# Shaping a helical minibinder against a Coriobacteriia secreted protein

The target is a predicted secreted protein from Coriobacteriia, possibly a single domain of it: MDTETHRIAIVAHCLLNRETKVRGLAHGPGAHPLVHGLLGQGTGVVQLPCPEASYLGMNRWGMTYEQYDVPAFRRHCAEILRPTVETLEALHRDGAEIASVIGVDGSPNCGVAWTCRGYAGGEPEDVYGLDGEPQKAARVAGLGIFFEILKEMLDEAGIEACFEAVPEESL

The starting binder has 75 residues, with two helices joined by a loop: SRRELRRLIREYRRVRNILRRQLMSMMAQYRKLKKNGDEESAEIIEKNIFKFIRVKKKILRTFENRIRKLQKELA

Modelled complex:
Amino acid sequence: MDTETHRIAIVAHCLLNRETKVRGLAHGPGAHPLVHGLLGQGTGVVQLPCPEASYLGMNRWGMTYEQYDVPAFRRHCAEILRPTVETLEALHRDGAEIASVIGVDGSPNCGVAWTCRGYAGGEPEDVYGLDGEPQKAARVAGLGIFFEILKEMLDEAGIEACFEAVPEESL
Amino acid sequence: SRRELRRLIREYRRVRNILRRQLMSMMAQYRKLKKNGDEESAEIIEKNIFKFIRVKKKILRTFENRIRKLQKELA
Repeated sequence: MDTETHRIAIVAHCLLNRETKVRGLAHGPGAHPLVHGLLGQGTGVVQLPCPEASYLGMNRWGMTYEQYDVPAFRRHCAEILRPTVETLEALHRDGAEIASVIGVDGSPNCGVAWTCRGYAGGEPEDVYGLDGEPQKAARVAGLGIFFEILKEMLDEAGIEACFEAVPEESL
Repeated sequence: SRRELRRLIREYRRVRNILRRQLMSMMAQYRKLKKNGDEESAEIIEKNIFKFIRVKKKILRTFENRIRKLQKELA
């Protein structure tokens, strides 16, 4: 098949399947509207595995970056990413344009500009902080753990892509 | 007001349950790592568990103090 350009967007798992979010966090079922746009433009969509669901299952509470920052979890992230990165390497060698990697800002794993740190876990709006006031999301500049590992693996593969995100609140 | 007291007690109970479930999850992770012989990860989780226990206790004491204070004001 003769094609001019294969454009590919890599998306965090929950952008295509909001059912994988921690219970009660998704604003709707199915895919985020962004994905419909990508498909309508003829962009190929590569869905990342979900590191949280595959590690902890659906019966989990929200956790922070530092709560996930454990060698076993980092190894898990690399393990589940390997098949996807190998597919991306093949597409890259074949000339596909890997245009973007789209995460979820505020996520401890899939944040791009912002991740979350510095609180006790759980839903921030429902949990009081150490001073006894309602906890707010503690946004900190930087990639989430899963996206750190993904970026390292893509860099090793010679694949440069624009990292972007939607706000977690939009899911 | 007594309405405010009831709301605060409900929030306390909800937060307590959230914190307990989180601790149970961390303990489950620890047990799995020890069973698998992953001592490095287990040590980190253990430190996180001790830190979380201290944080959990402080959060709950803060709620209890607020409840106690409001109960005195309504007495």

The site draws on two stretches of the target. One has Y55, L56, E66, Q67, P71, A72 and R75 in helices, with R60 through T64 and V70 in loops. The other has P124 and V127 in a helix, with Y119 through G121, Y128, E133 and P134 in loops.

Structures and outcomes here are computed, not measured, so every verdict on binding is a prediction drawn from a modelled interface. Each step makes one or more replacements in the reference, the best binder so far, and is compared with it.

## Along the two helices

Step 1 is I18P+K58Y. In the starting binder, I18 of helix 1 rests against target W61, while K58 of helix 2 has no lasting contact with the target.

The modelled interface improves greatly, and this variant becomes the reference. The pose shifts: P18 still lies against target W61, Y58 meets target P124, and binder I59 reaches target P134. Proline and aromatic rings often stack well, and each new residue forms such a pair. Proline can also bend a helix, which might contribute to the shift. Neither replacement can be credited separately.

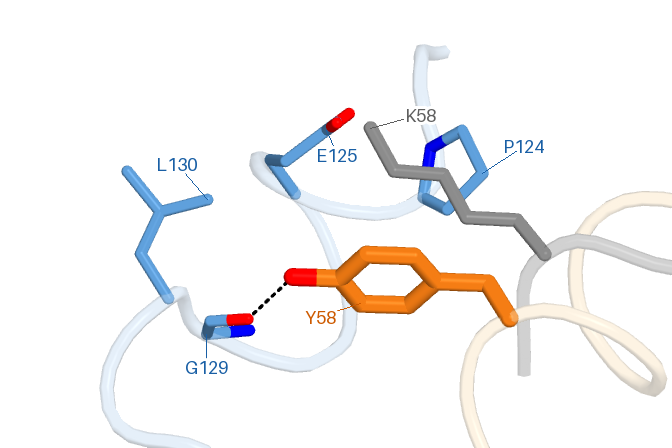
Binder K58Y near target P124, E125, G129 and L130, with the old side chain in gray, the new one in orange and target residues in blue. Here and below, any dashes link polar atoms that lie close in one sampled model; the text goes by what most predictions agree on, which may be fewer bonds.

Step 2 makes three replacements in helix 2, S41G+K51A+E73A. S41 sits against target V70 and A72 and hydrogen bonds to the A72 backbone. K51 touches target A120, and E73 has no regular partner on the target.

The variant scores far below the reference and is dropped. No reliable binding arrangement emerges. Glycine removes the serine hydroxyl and tends to loosen a helix, while alanine gives up most of the lysine's reach. Either could matter, and a contribution from E73A cannot be excluded.

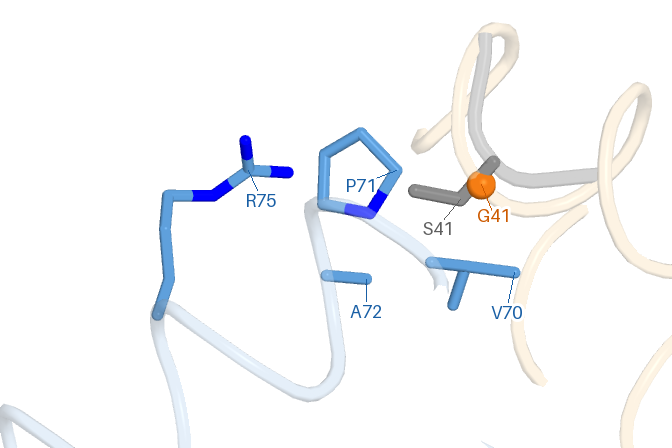
Binder S41G laid onto the earlier pose, beside target V70, P71, A72 and R75.

Step 3 is D38Q+Y58M. D38, in the binder's connecting loop, forms a salt bridge with target R75, and Y58 leans on target P124.

The pair is computed to be strongly unfavorable, so the reference stands. The model cannot place this binder with confidence. Glutamine lacks the charge that complements arginine, and methionine offers no flat ring to the proline. Contacts at opposite ends of the interface may therefore weaken together, in unknown proportions.

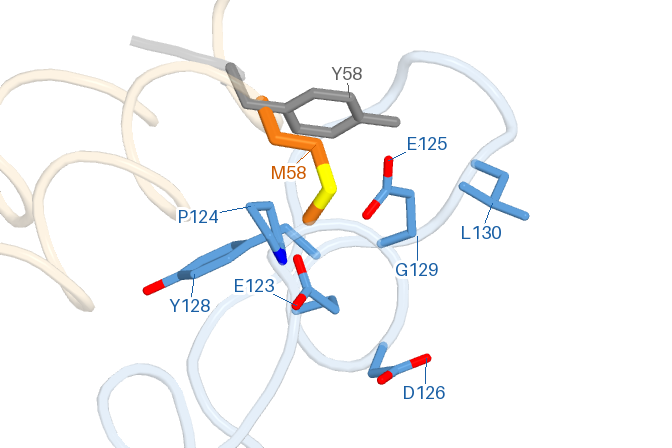
Binder Y58M overlaid on the earlier pose, with nearby target residues including P124, E125 and Y128.

Step 4 combines R21K+N48K+K51R. R21 in helix 1 lies against target W61. In helix 2, N48 hydrogen bonds to the backbone of target E66, and K51 touches target A120.

The modelled interface deteriorates sharply, and the set is discarded. The binder adopts a different pose in which none of the three new residues holds a contact. Exchanging lysine and arginine preserves charge but changes shape: arginine's flat guanidinium group can stack on tryptophan in a way lysine cannot. Losing that fit, or the short asparagine's hydrogen bond, could underlie the move.

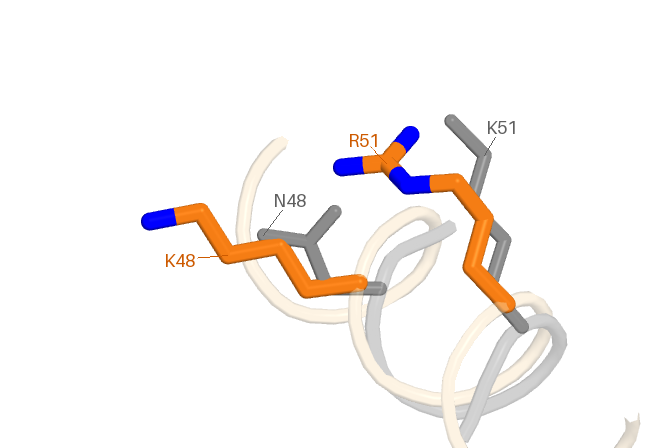
Binder K51R and N48K, with the old binder laid onto the new pose and no target residue near enough to draw.

Step 5 is V15T+F50L+R54E. V15 belongs to helix 1, F50 and R54 to helix 2, and none touches the target consistently.

This variant scores above the reference and takes its place. The new residues also stay out of steady contact, so the contacts do not explain the gain. R54E reduces the binder's considerable positive charge, and the set may alter how the helices sit, but these are only possibilities.

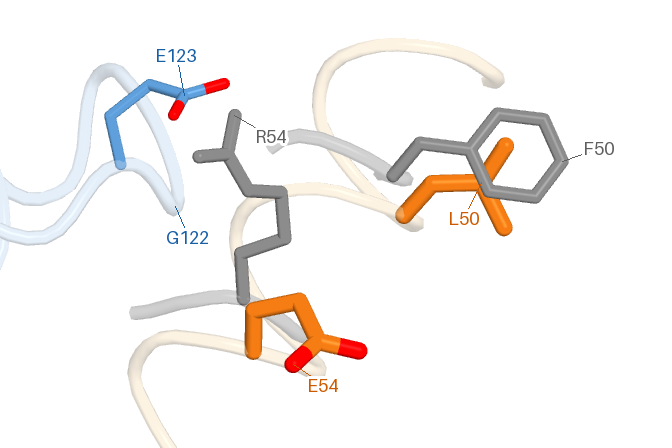
Binder R54E and F50L, shown with target G122 and E123.

## Around target Y55, V70 and Y119

Step 6 is the single replacement L33K. Near the end of helix 1, L33 only grazes target Y55 and A72.

The variant falls far below the reference and is set aside. It has no dependable pose on the target. So faint a contact hardly accounts for this. Leucine may help hold the two helices together near their turn, or occupy a nonpolar space that a long, charged lysine fits poorly.

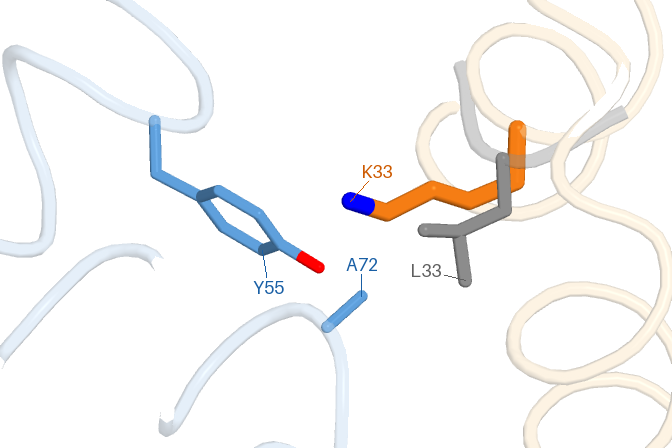
Binder L33K placed on the earlier pose, next to target Y55 and A72.

Step 7 tries Q22S+L33D+K51N. Q22 in helix 1 hydrogen bonds to target Q67 and lies against both Q67 and Y119. L33 brushes target Y55 and A72, while K51 now rests on target G121 and G122.

The combination is computed to be highly unfavorable and is not kept. Its placement on the target is uncertain. Serine is probably too short to stand in for glutamine, asparagine shortens position 51, and aspartate again puts a charge at position 33. The step cannot separate these effects.

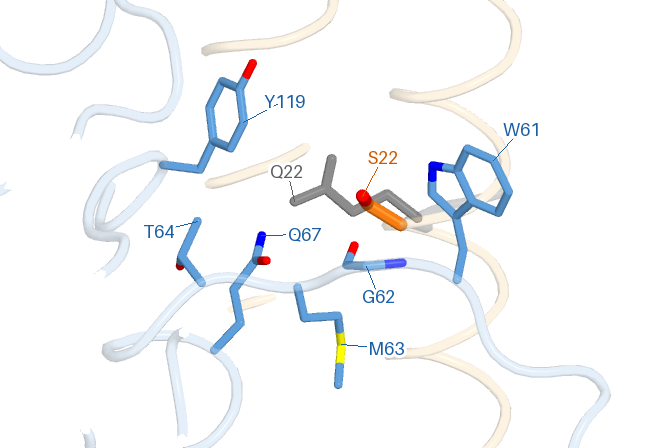
Binder Q22S superimposed on the earlier pose, among target residues including W61, M63, Q67 and Y119.

Step 8 is F52E. The ring of F52, in the middle of helix 2, sits against target Y119.

The modelled interface deteriorates severely, leaving the reference unchanged. No convincing complex is predicted. Glutamate trades an aromatic contact for a charge that is costly to shield from water, which suggests that this spot needs nonpolar surface.

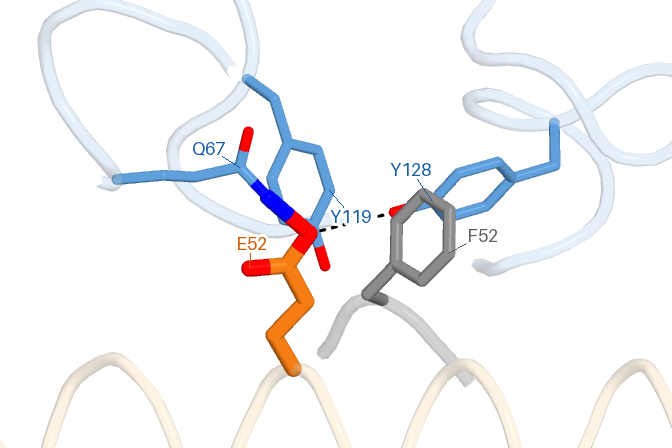
Binder F52E with target Q67, Y119 and Y128.

Step 9 is I45V. Early in helix 2, I45 makes a hydrophobic contact with target V70.

The replacement is computed to be favorable and is carried forward in the new reference. V45 keeps the contact with target V70, and far along the helix, binder R66 gains a salt bridge to target E133. Valine is branched like isoleucine but one carbon smaller. The trim may let the helix settle enough to bring the distant charges together.

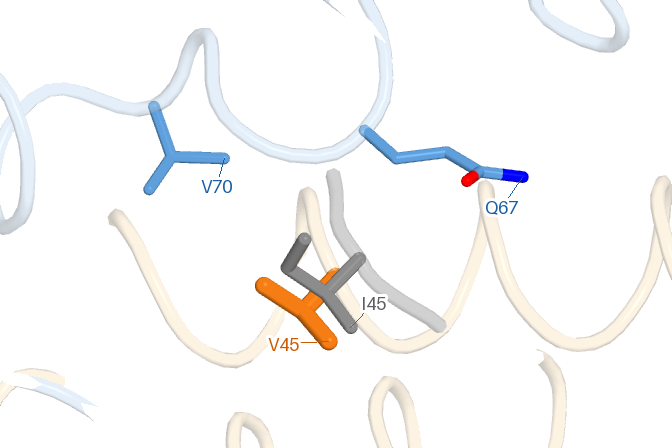
Binder I45V beside target Q67 and V70.

Step 10 is Q29W, in helix 1. Q29 lies against target Y55 and hydrogen bonds both to that residue and to the backbone of target Q67.

The variant scores well below the reference, a large loss, and is dropped. W29 keeps the Y55 interactions and reaches target M63, V70 and F73, but loses the bond to the Q67 backbone. Elsewhere, binder Q22, E40 and V55 gain contacts with target W61, P71 and Y128, respectively. However, binder S25 loses its hydrogen bond to the target W61 backbone and its contact with M63, and binder M26 leaves target Q67. The bulky ring seems to gain its new neighbors at the expense of a close polar fit along helix 1.

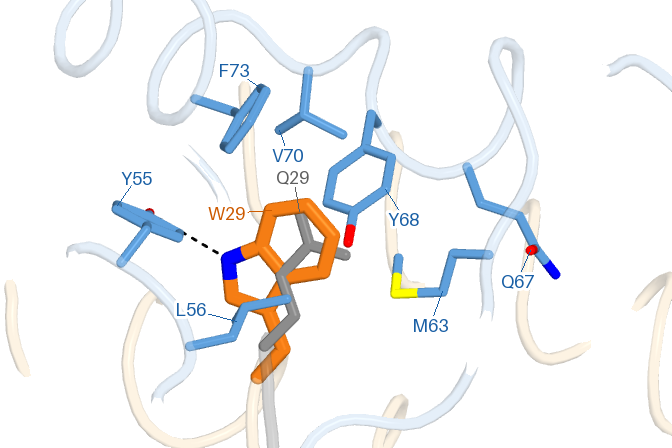
Binder Q29W amid target residues including Y55, M63, Q67, V70 and F73.

## The W61 loop and the edges of the site

Step 11 is R21D. In helix 1, R21 lies against the ring of target W61.

Predicted binding deteriorates greatly, and the reference is retained. The model finds no trustworthy placement. Aspartate is short and negative, a poor partner for the electron-rich face of tryptophan. Together with the lysine variant in step 4, this hints that arginine's shape matters as well as its charge, although that earlier step includes other replacements.

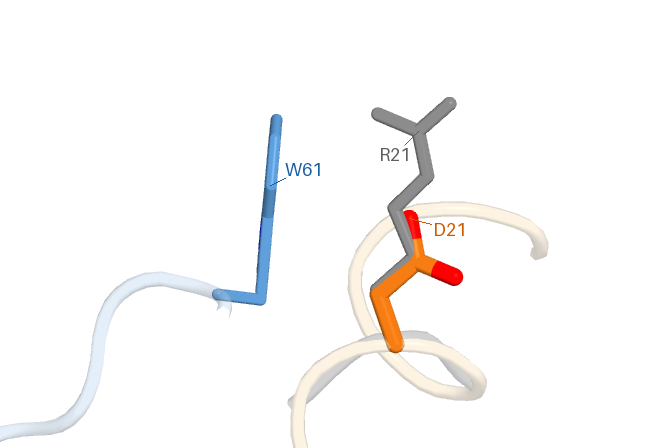
Binder R21D laid onto the earlier pose, beside target W61.

Step 12 pairs E11R+Y58W. E11 in helix 1 sits close to the like charge of target E133, while Y58 rests on target P124 and Y128.

The variant scores about level with the reference, which stays in place. The pose shifts, with R11 just skimming target E125, D126 and G129, and W58 moving to target D131 and E133. Binder R14 gains a salt bridge to target D126, P18 a backbone hydrogen bond to target W61, and Q22 a hydrogen bond to the target G121 backbone. In exchange, binder V55 leaves target V127, and the bridge from binder R66 to target E133 disappears. Gains and losses appear to cancel.

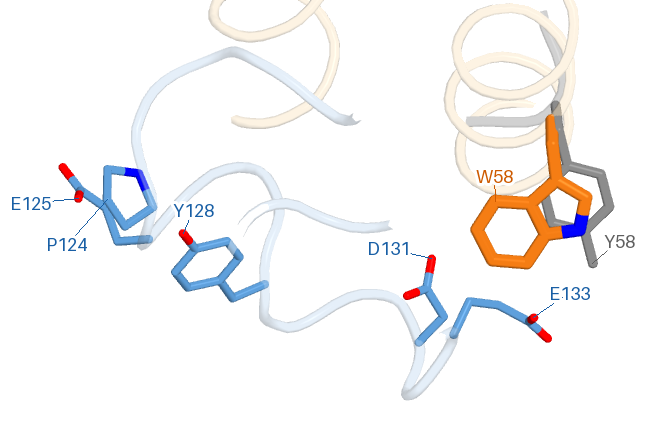
Binder Y58W with target P124, E125, Y128, D131 and E133.

Step 13 is M26F. Midway along helix 1, M26 lies against target Q67.

This replacement is computed to be very unfavorable and is left behind. F26 touches target M63 instead, and binder Q22 picks up target W61. Binder Q29 loses its hydrogen bond to the target Q67 backbone, while K32 and I44 lose their packing against target Y55 and V70, respectively. A rigid ring probably cannot follow the space that flexible methionine fills, and so displaces neighboring contacts.

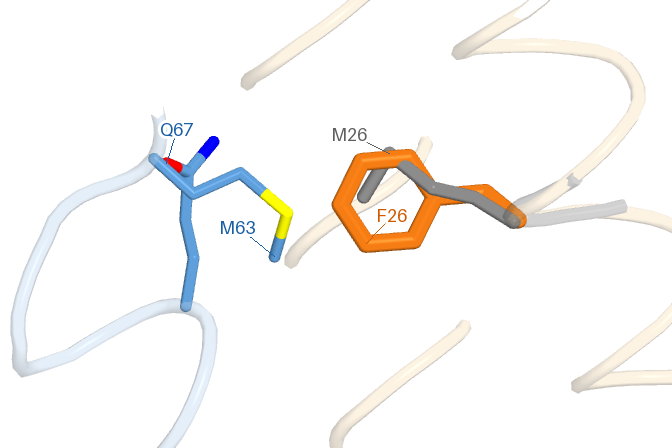
Binder M26F near target M63 and Q67, with the old binder laid onto the new pose.

Step 14 is L33F. The leucine, near the binder's turn, still makes only glancing contact with target Y55 and A72.

The variant scores far below the reference and is not adopted. Its position on the target cannot be settled. Phenylalanine is nonpolar, so charge alone cannot explain the losses at position 33. Leucine's size and shape seem to matter, perhaps within the binder itself, though its target contacts offer little explanation.

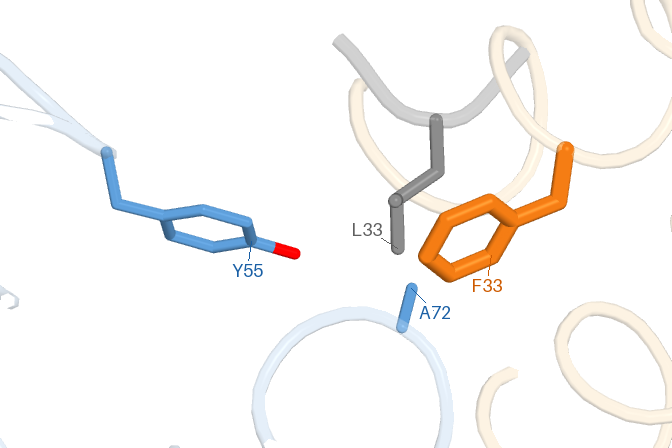
Binder L33F next to target Y55 and A72.

Step 15 is F52L+Y58R+R66K, all in helix 2. F52 contacts target Y119, Y58 contacts target P124 and Y128, and R66 forms a salt bridge with target E133.

The modelled interface deteriorates by a wide margin, and the reference holds. L52 makes only faint contact with target Q67 and Y119. R58 keeps both of the tyrosine's partners and adds a backbone hydrogen bond with target Y128, and K66 preserves the salt bridge. The weakened contact at position 52 is the likeliest cause and agrees with F52E, but it is not isolated here.

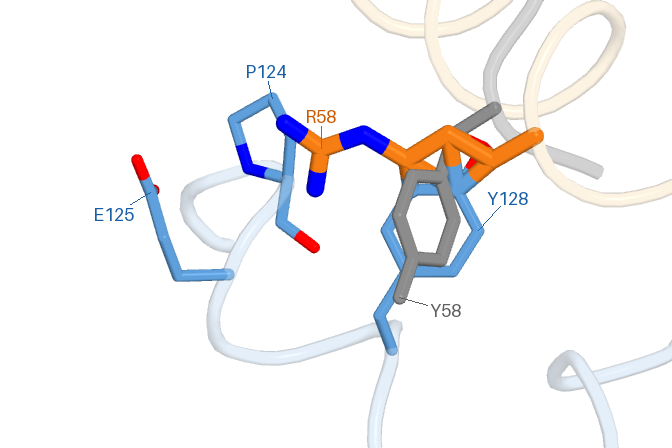
Binder Y58R with target P124, E125 and Y128.

## The resulting binder

The best design overall comes from step 9 and carries V15T+I18P+I45V+F50L+R54E+K58Y. It scores far above the start, and its interface is predicted with confidence.

Its sequence is: SRRELRRLIREYRRTRNPLRRQLMSMMAQYRKLKKNGDEESAEIVEKNILKFIEVKKYILRTFENRIRKLQKELA

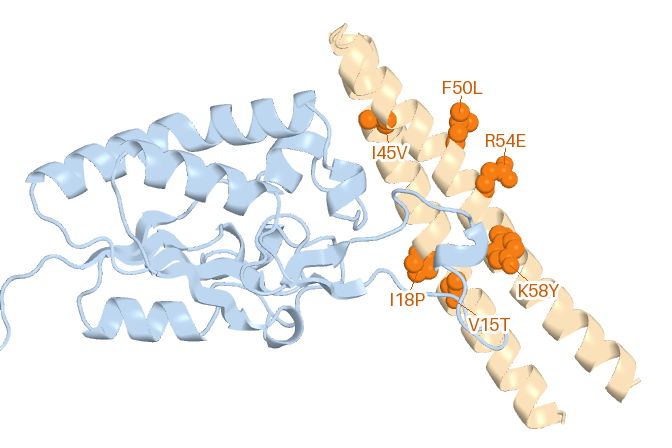
The whole final complex, with the target in pale blue, the binder in pale orange and side chains that differ from the start as orange spheres.

## What this target wants from a binder

On helix 1, the predictions favor proline at 18 and arginine at 21 against target W61, though the proline is never tested alone. Polar Q22, S25, Q29 and K32 supply hydrogen bonds to target Q67, the W61 backbone and Y55, with flexible M26 fitting between them. Leucine is preferred at 33 despite its light contact.

In the loop and helix 2, the favored design sets acidic D38 against target R75, S41 against the target A72 backbone, and I44 and the compact V45 against target V70. Further on, it places K51 on target G121, aromatic F52 on target Y119, and nonpolar V55 on target Y119 and V127. Y58 meets target P124 and Y128, I59 and F63 cover target P134, and basic R66 pairs with target E133. Variants with a ring at 58 fare best, but that evidence comes from combined replacements, as does the support for D38, S41 and K51.

The predictions disfavor bulky rings at binder positions 26, 29 and 33, acidic residues at 21 and 52, and a charge at 33. Overall, they favor side chains sized to preserve their neighbors' hydrogen bonds and packing over larger ones that simply touch more of the target.